The target is a Bet v I/Major latex protein domain-containing protein from Asteraceae.

Target sequence: MVLTGKLIMCLDISSRGDMFHDLFRHRPNDMASIIPDKLHGCDILEGERGAVGSVICWDYTQDGEKKRTKEIIEEVDETNHKIVLNVIEGDLLGDLYKSFKIIFHVEPKGDGQLAIWTLEFEKLHKDVPYPTSFMDYILQVTIDIDAHNNE

Starting minibinder: SKPIEVEEIEPEIKRKDGVIEAELNMKMKIGDYPLTKNINLIVDDDVEKIVVPPANVLFTATNLTGEIADVVILRRKPDGEIEEETLKIRL

The predicted pose of the binder on its target:
């Protein structure tokens, strides 16, 4: 029985990839001002802001429900504007997933940029839903940030 | 509030090294905002449905133990019309 899966979402964006990378890694609390209905803050629990190995905790609202998720910054690639977040605790993981990684990076595409979100996960049992609702939340966050930056 | 439109859907399902790799490639818009959504899964033969919000796409693949998968895609267009596409994909 295969409980592992991967969801990939590609989105055309007008913003630079280093802008999104900087927001997610170094200035995540600025997003609470940009999209206050979706994101409320990101606290450092261990280590330094944006450092590989640091532990962070996001406070957010998904589908009208306030949620909190703890993550370790596992990998950063500044050239590809990449960040890998290993989810270790909280509402996203719940009693649903044995493992869950959130990966963001940017590739050039024509005259613009392609934002790429990847969710890699292992479900605890076969009846656990695929994390499509979380991916849709990420989509809305990304659209709102990109739209704000191009106002 | 912003209308969601799925413009193209291209499913791909293949069996490789004892696993099923399922991919659903979509070109879509939310309002005027274009995006491509790729659903890529490594699944076993008892996975029958994937619901893809917010586009309201239902992707169903059956007969995954056989040689030809039966695929049904339902999507709700912005005008409320439901489109159905059926495909047979060789595994």
């Amino acid at each position: 029985m295969v409980l592992t899966g991967k969801l990939i979402m590609c989105l055309d964006i007008s913003s630079r990839g280093d802008m999104f990378h900087d927001l997610f890694r170094h200035r995540p609390n600025d997003m609470a001002s940009i999209i206050p209905d979706k994101l409320h803050g990101c606290d450092i629990l261990e280590g330094e802001r944006g450092a590989v190995g640091s532990v962070i905790c996001w406070d957010y609202t998904q589908d009208g429900e306030k949620k909190r998720t703890k993550e370790i910054i596992e990998e950063v690639d500044e050239t590809n504007h990449k960040i890998v977040l290993n989810v270790i605790e909280g509402d996203l993981l719940g009693d649903l997933y044995k493992s869950f990684k959130i990966i963001f990076h940017v590739e050039p595409k024509g005259d613009g940029q392609l934002a790429i979100w990847t969710l890699e996960f292992e479900k605890l049992h076969k009846d656990v839903p695929y994390p499509t609702s979380f991916m849709d939340y990420i989509l809305q966050v990304t659209i709102d940030i990109d739209a704000h930056n191009n106002e | 509030s912003k209308p969601i439109e799925v413009e193209e859907i291209e499913p791909e399902i293949k069996r490789k090294d004892g696993v099923i790799e399922a991919e659903l490639n979509m070109k879509m818009k939310i309002g005027d905002y274009p995006l491509t959504k790729n659903i890529n899964l490594i699944v076993d033969d008892d996975v029958e449905k994937i619901v893809v919000p917010p586009a309201n796409v239902l992707f169903t693949a059956t007969n995954l133990t056989g040689e030809i998968a039966d695929v049904v895609i339902l999507r709700r267009k912005p005008d409320g019309e439901i489109e159905e596409e059926t495909l047979k994909i060789r595994l």

All structures and changes in binding described here are computed predictions, not measurements.

## Round 1: Val47

The binder takes methionine in place of Val47, a loop residue that grazes the target's Tyr130. The variant ranks lower and is dropped. It cannot be placed reliably on the target, so no contacts are available to explain the loss.

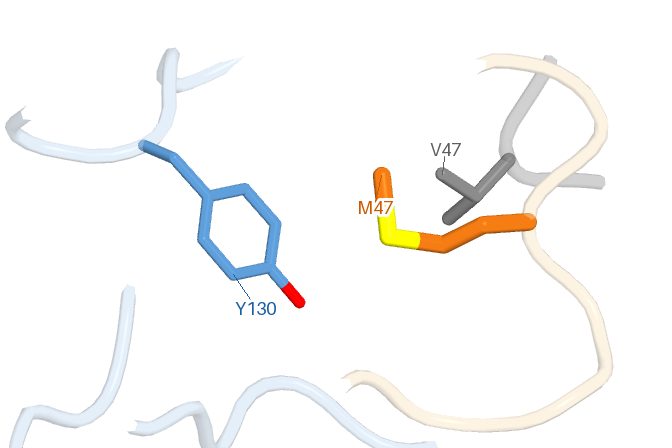
Methionine in place of Val47 near target Tyr130, with the old side chain gray, the new one orange and target residues blue. In every panel, a dashed line is a polar contact in that particular model; the text goes by what most predictions agree on, which may be fewer bonds.

## Round 2: Ile30

Asparagine goes in place of Ile30, which sits on the binder's second strand against target Leu139. Predicted affinity decreases sharply, and isoleucine stays. The variant's bound position is uncertain, but a polar amide is probably a poor partner for this hydrophobic patch of helix.

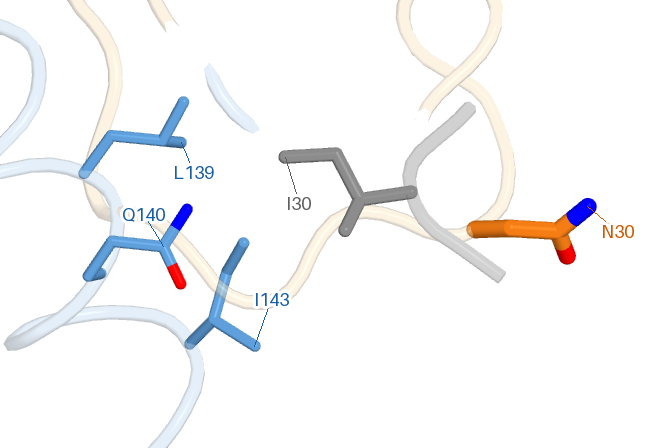
Asparagine in place of Ile30, overlaid on the earlier design's pose, with target Leu139, Gln140 and Ile143.

## Round 3: Asn40

The mutation is lysine in place of Asn40, a third-strand residue that pairs its backbone with target Lys6 and rests against target Ile8. The modelled interface improves, and Lys40 enters the working design. The binder shifts: position 40 now pairs with the backbone of target Ile8, and binder Lys37 reaches target Leu139. The benefit may come from this realignment of the strands more than from the added charge.

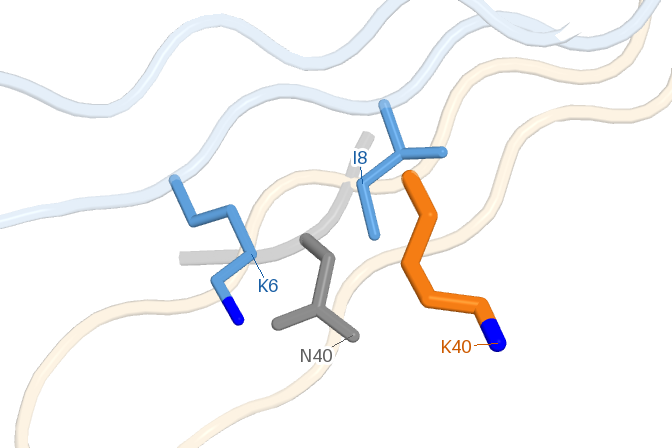
Lysine in place of Asn40, with target Lys6 and Ile8.

## Round 4: Val19

Leucine is tried in place of Val19, a second-strand residue with no consistent target contact. The ranking holds level, and valine remains. Leucine also stays clear of the target, and new contacts between binder Asp44 and target Met1 bring no evident benefit.

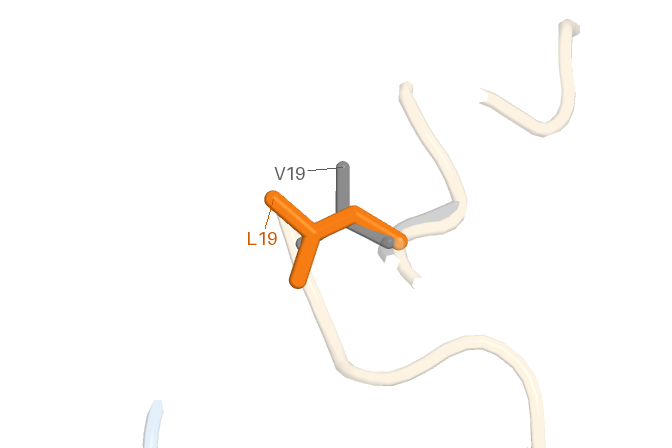
Leucine in place of Val19, with no target residue near enough to draw.

## Round 5: Pro54

The fourth strand receives methionine in place of Pro54, which lightly brushes target Asp136. Predicted affinity increases substantially, and Met54 joins the working design. Methionine likewise only skims Asp136, while binder Ile4 gains contact with target Gln140. These small differences do not explain so large a gain. Removing proline's backbone constraint or adding a flexible nonpolar side chain could contribute.

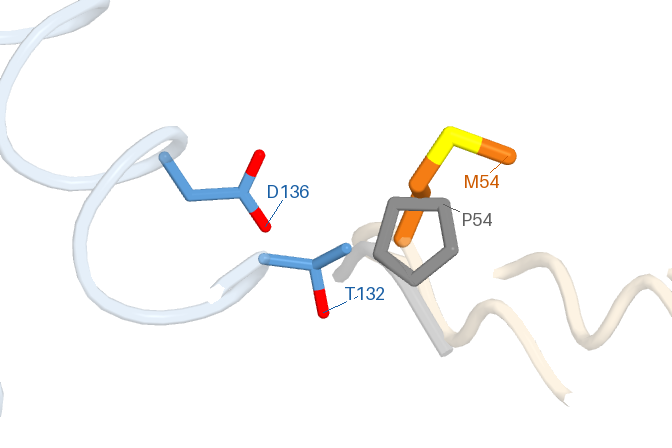
Methionine in place of Pro54, with target Thr132 and Asp136.

## Round 6: Pro53

Serine goes in place of Pro53, whose backbone hydrogen-bonds to target Thr132. The modelled interface is essentially unchanged, so proline stays. Serine keeps the bond, as expected of a main-chain interaction, and binder Val47 settles against target Val2. The proline ring appears dispensable.

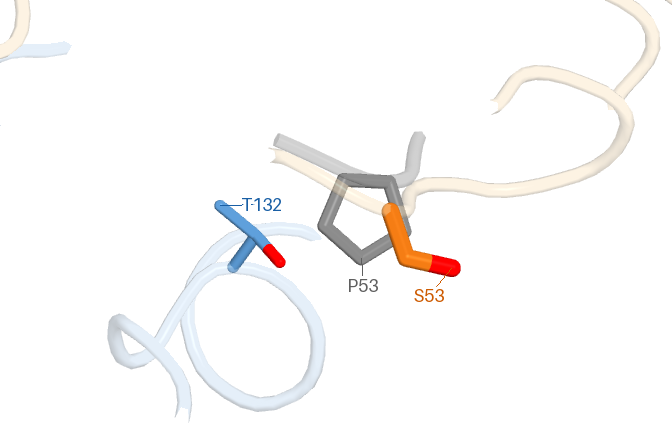
Serine in place of Pro53, beside target Thr132.

## Round 7: Val47

This round puts isoleucine in place of Val47, now at the fringe of target Val2 and Tyr130. The variant ranks about level and is not adopted. Isoleucine just reaches Tyr130, which binder Val52 now also touches, while binder Ile30 loses target Ile143. This loop may accommodate a beta-branched residue resembling valine more readily than the longer methionine.

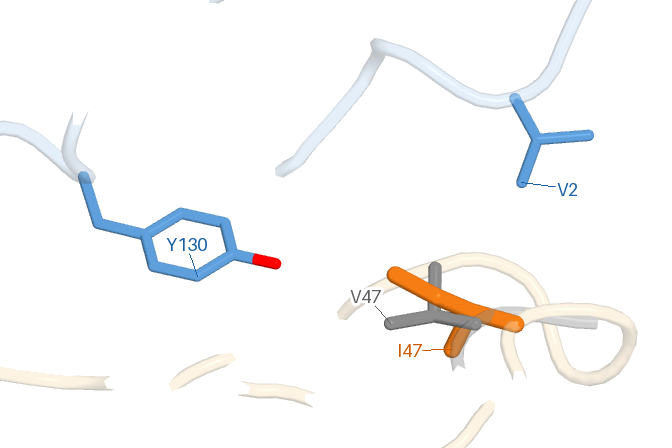
Isoleucine in place of Val47, with target Val2 and Tyr130.

## Round 8: Ile42

The third strand takes valine in place of Ile42, which lies against target Lys6 and pairs with its backbone. Predicted affinity holds steady, and isoleucine is retained. Valine preserves both interactions, suggesting that the extra carbon matters little. Elsewhere, binder Ile30 and Asp44 lose their packing against target Ile143 and Val2, respectively.

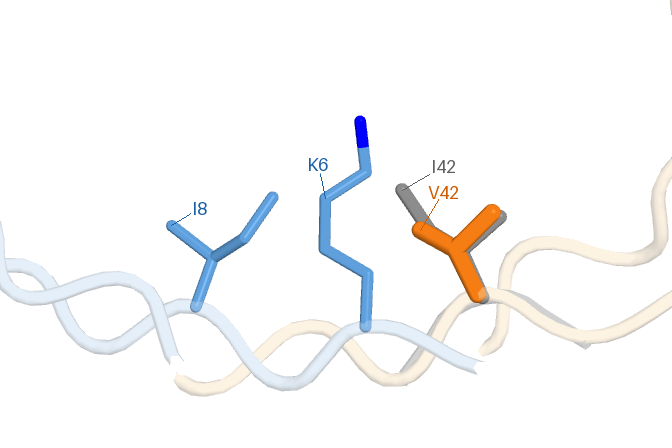
Valine in place of Ile42, with target Lys6 and Ile8.

## Round 9: Ile42

Glutamine in place of Ile42 puts a polar side chain at the same contact with target Lys6. The ranking hardly moves, leaving the working design as it is. Glutamine maintains the backbone pairing and the packing, though binder Ile30 again loses target Ile143. Position 42 seems to contribute mainly through its backbone.

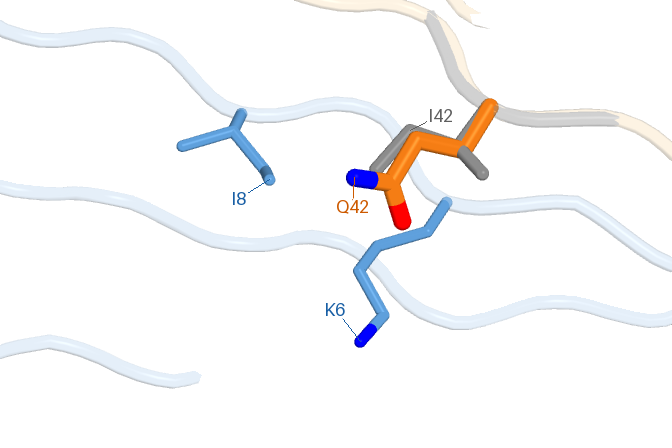
Glutamine in place of Ile42, with target Lys6 and Ile8.

## Round 10: Lys37

Leucine goes in place of Lys37, a third-strand residue that touches target Met9 and Leu139 and forms a salt bridge with target Asp136. The variant ranks higher and becomes the working design. Leucine gives up the salt bridge but keeps both nonpolar contacts. Binder Tyr33 gains a hydrogen bond to target Asp146, and binder Leu35 and Pro53 settle against target Leu11 and Thr132, respectively, while binder Ile4 leaves target Gln140. Holding a charge among hydrophobic residues may cost more than the salt bridge returns.

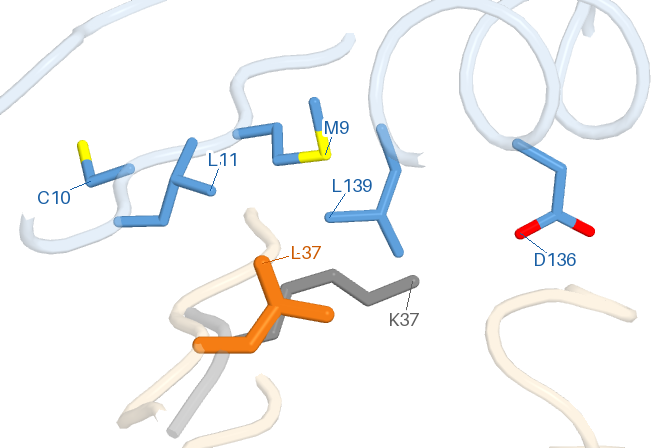
Leucine in place of Lys37, with target Met9, Cys10, Leu11, Asp136 and Leu139.

## Round 11: Lys2

The mutation is tyrosine in place of Lys2, a loop residue salt-bridged to target Asp144. Predicted affinity is much the same, and lysine stays. Tyrosine hydrogen-bonds to Asp144 and lies against both it and target Gln140, apparently an even trade for the charge pair.

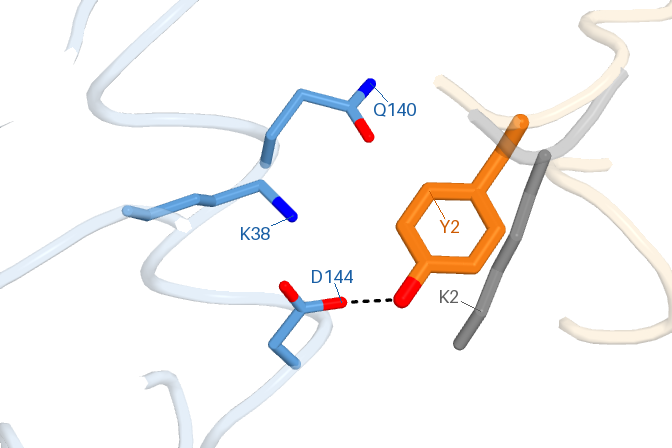
Tyrosine in place of Lys2, with target Lys38, Gln140 and Asp144.

## Round 12: Leu41

Arginine is tried in place of Leu41, which extends from the third strand to target Leu7 and Tyr130. The modelled interface deteriorates severely, and the mutation is discarded. The binder shifts, and arginine retains only Tyr130. Binder Ile42 loses its backbone pairing and packing with target Lys6, and binder Val43 parts from target Tyr130. A long, charged side chain probably cannot occupy this hydrophobic site without dislodging the adjoining strand.

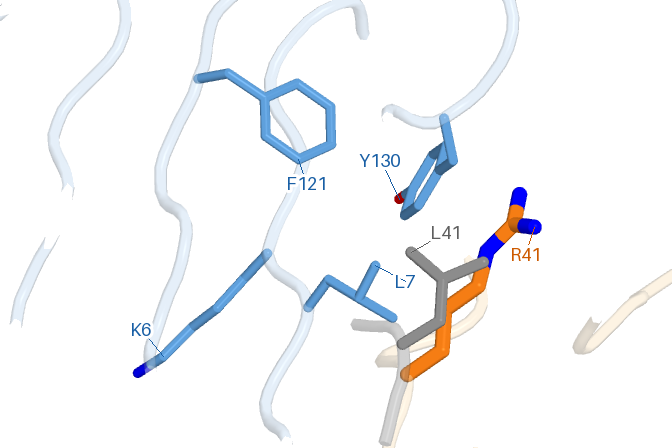
Arginine in place of Leu41, with target Lys6, Leu7, Phe121 and Tyr130.

## Round 13: Tyr33

The third strand takes phenylalanine in place of Tyr33, which contacts target Ile143, Asp146 and Ala147 and hydrogen-bonds to that aspartate. The variant ranks alongside the working design and is set aside. Phenylalanine, lacking the hydroxyl, holds no lasting contact with the target. Tyrosine's interactions may therefore be worth less than they appear.

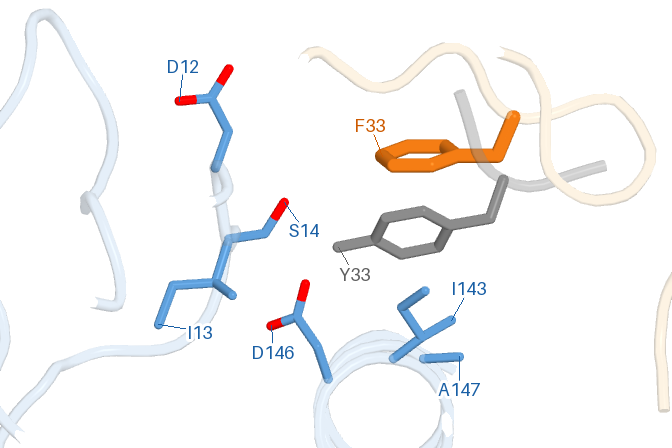
Phenylalanine in place of Tyr33, with target residues including Ile143, Asp146 and Ala147.

## Round 14: Ile50

Tyrosine goes in place of Ile50, a fourth-strand residue resting against target Tyr130. Predicted affinity decreases, so isoleucine remains. The new ring still meets Tyr130, leaving the loss unexplained by contacts alone. A compact aliphatic side chain may simply fit better.

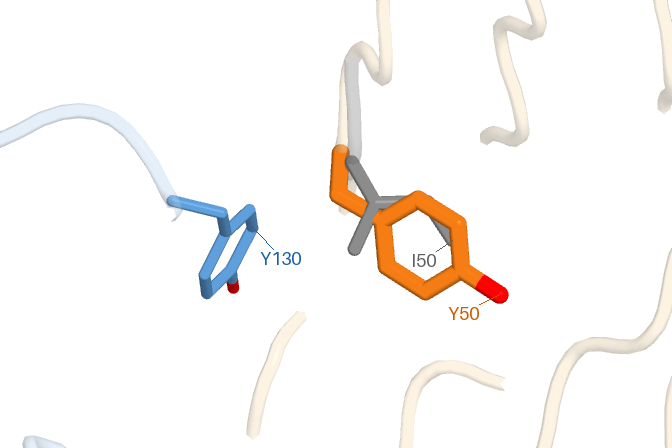
Tyrosine in place of Ile50, beside target Tyr130.

## Round 15: Tyr33

Valine in place of Tyr33 removes the ring that lies along target Ile143, Asp146 and Ala147. There is no appreciable change in predicted affinity, and tyrosine is kept. Like phenylalanine, valine makes no persistent target contact, strengthening the inference that this position contributes little.

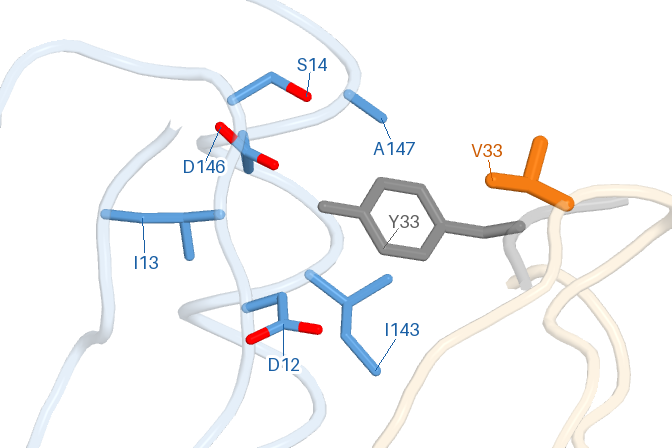
Valine in place of Tyr33, with target residues including Ile143, Asp146 and Ala147.

## Round 16: Ile30

This round puts leucine in place of Ile30, which now touches target Leu139 and Ile143. The modelled interface is comparable, and the working design stands. Leucine keeps Ile143 and exchanges Leu139 for target Gln140. Taken with the asparagine result, this suggests that hydrophobic character matters more here than exact shape.

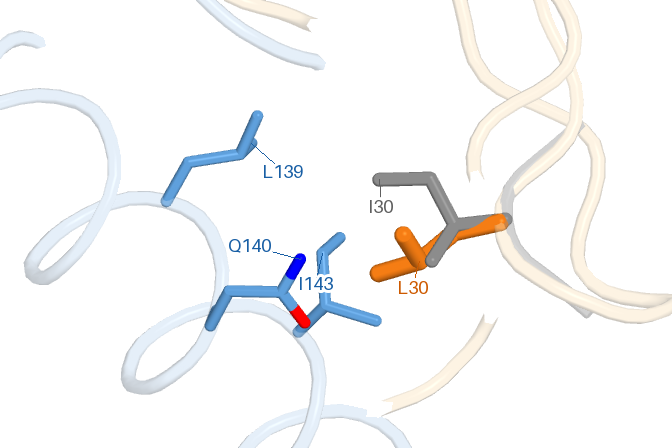
Leucine in place of Ile30, with target Leu139, Gln140 and Ile143.

## Round 17: Leu37

Alanine goes in place of Leu37, which contacts target Met9 and Leu139. The ranking stays about even, and leucine is retained. Alanine only grazes target Cys10 and Leu11. Binder Leu35 loses target Leu11, binder Ile39 takes over from Met54 against target Met9, and binder Ser1 and Ile4 engage target Gln140. These new contacts may compensate, but the result also suggests that the gain in round 10 owes more to removing lysine than to leucine's bulk.

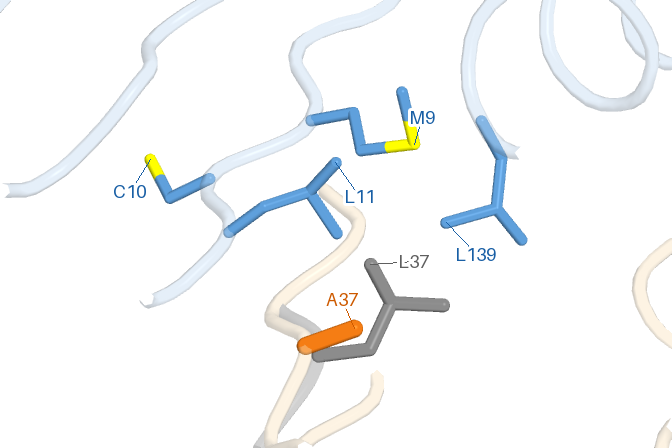
Alanine in place of Leu37, with target Met9, Cys10, Leu11 and Leu139.

## Round 18: Asp44

The third strand receives glutamate in place of Asp44, which touches target Met1 and Val2 and hydrogen-bonds to the latter's backbone. Predicted affinity scarcely changes, and aspartate stays. The longer acid keeps only the packing against Val2, and binder Ile42 no longer leans on target Lys6. The lost interactions appear to be minor.

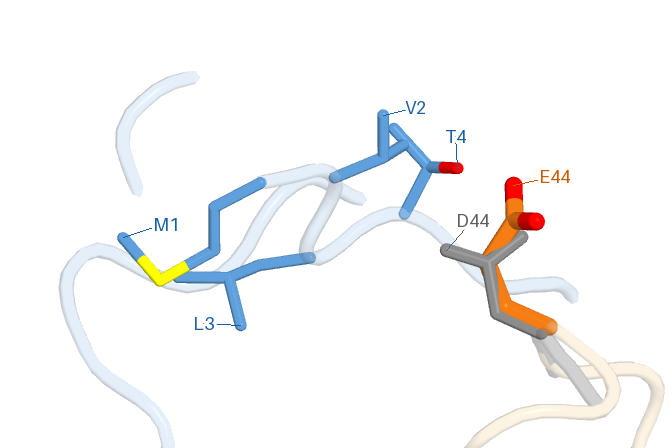
Glutamate in place of Asp44, with target Met1, Val2, Leu3 and Thr4.

## The resulting design

The best design is the working design from round 10: SKPIEVEEIEPEIKRKDGVIEAELNMKMKIGDYPLTLNIKLIVDDDVEKIVVPMANVLFTATNLTGEIADVVILRRKPDGEIEEETLKIRL

It carries lysine in place of Asn40, methionine in place of Pro54 and leucine in place of Lys37. It ranks far higher than the starting design, and its interface is predicted with confidence.

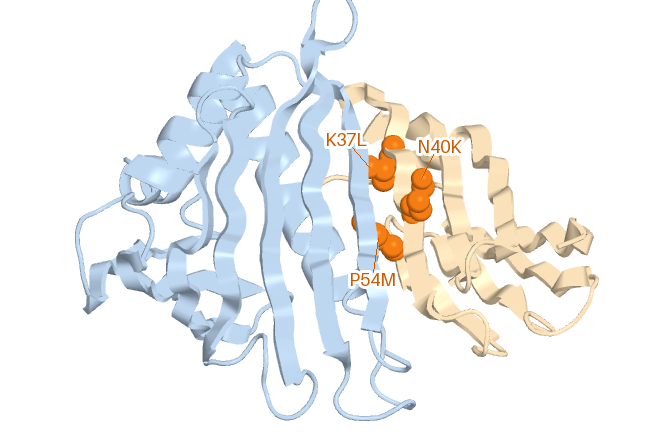
The whole complex, with the target pale blue, the binder pale orange and the side chains of binder Leu37, Lys40 and Met54 as orange spheres.

## What the target wants

The predictions favor a binder that pairs a strand with the target's N-terminal strand. Binder Asn38, Lys40 and Ile42 make backbone hydrogen bonds to target Cys10, Ile8 and Lys6, respectively. Lysine is preferred to asparagine at position 40, while position 42 accepts isoleucine, valine or glutamine.

Around this pairing, the models favor nonpolar side chains. Binder Leu41 meets target Leu7 and joins binder Val43 and Ile50 around target Tyr130. Binder position 30 suits isoleucine or leucine against the helix bearing target Leu139 and Ile143, and position 37 does well with leucine or alanine. Methionine is strongly preferred to proline at binder position 54, and in the best design it lies against target Met9, Met135 and Asp136.

Binder positions 2, 19, 33, 44 and 53 tolerate the mutations tried, with no predicted gain. The predictions argue most strongly against polar or charged residues at the hydrophobic contacts, as with asparagine at binder position 30 and arginine at 41. They also disfavor lysine at 37 despite its salt bridge, and two larger replacements near target Tyr130: methionine at binder position 47 and tyrosine at 50.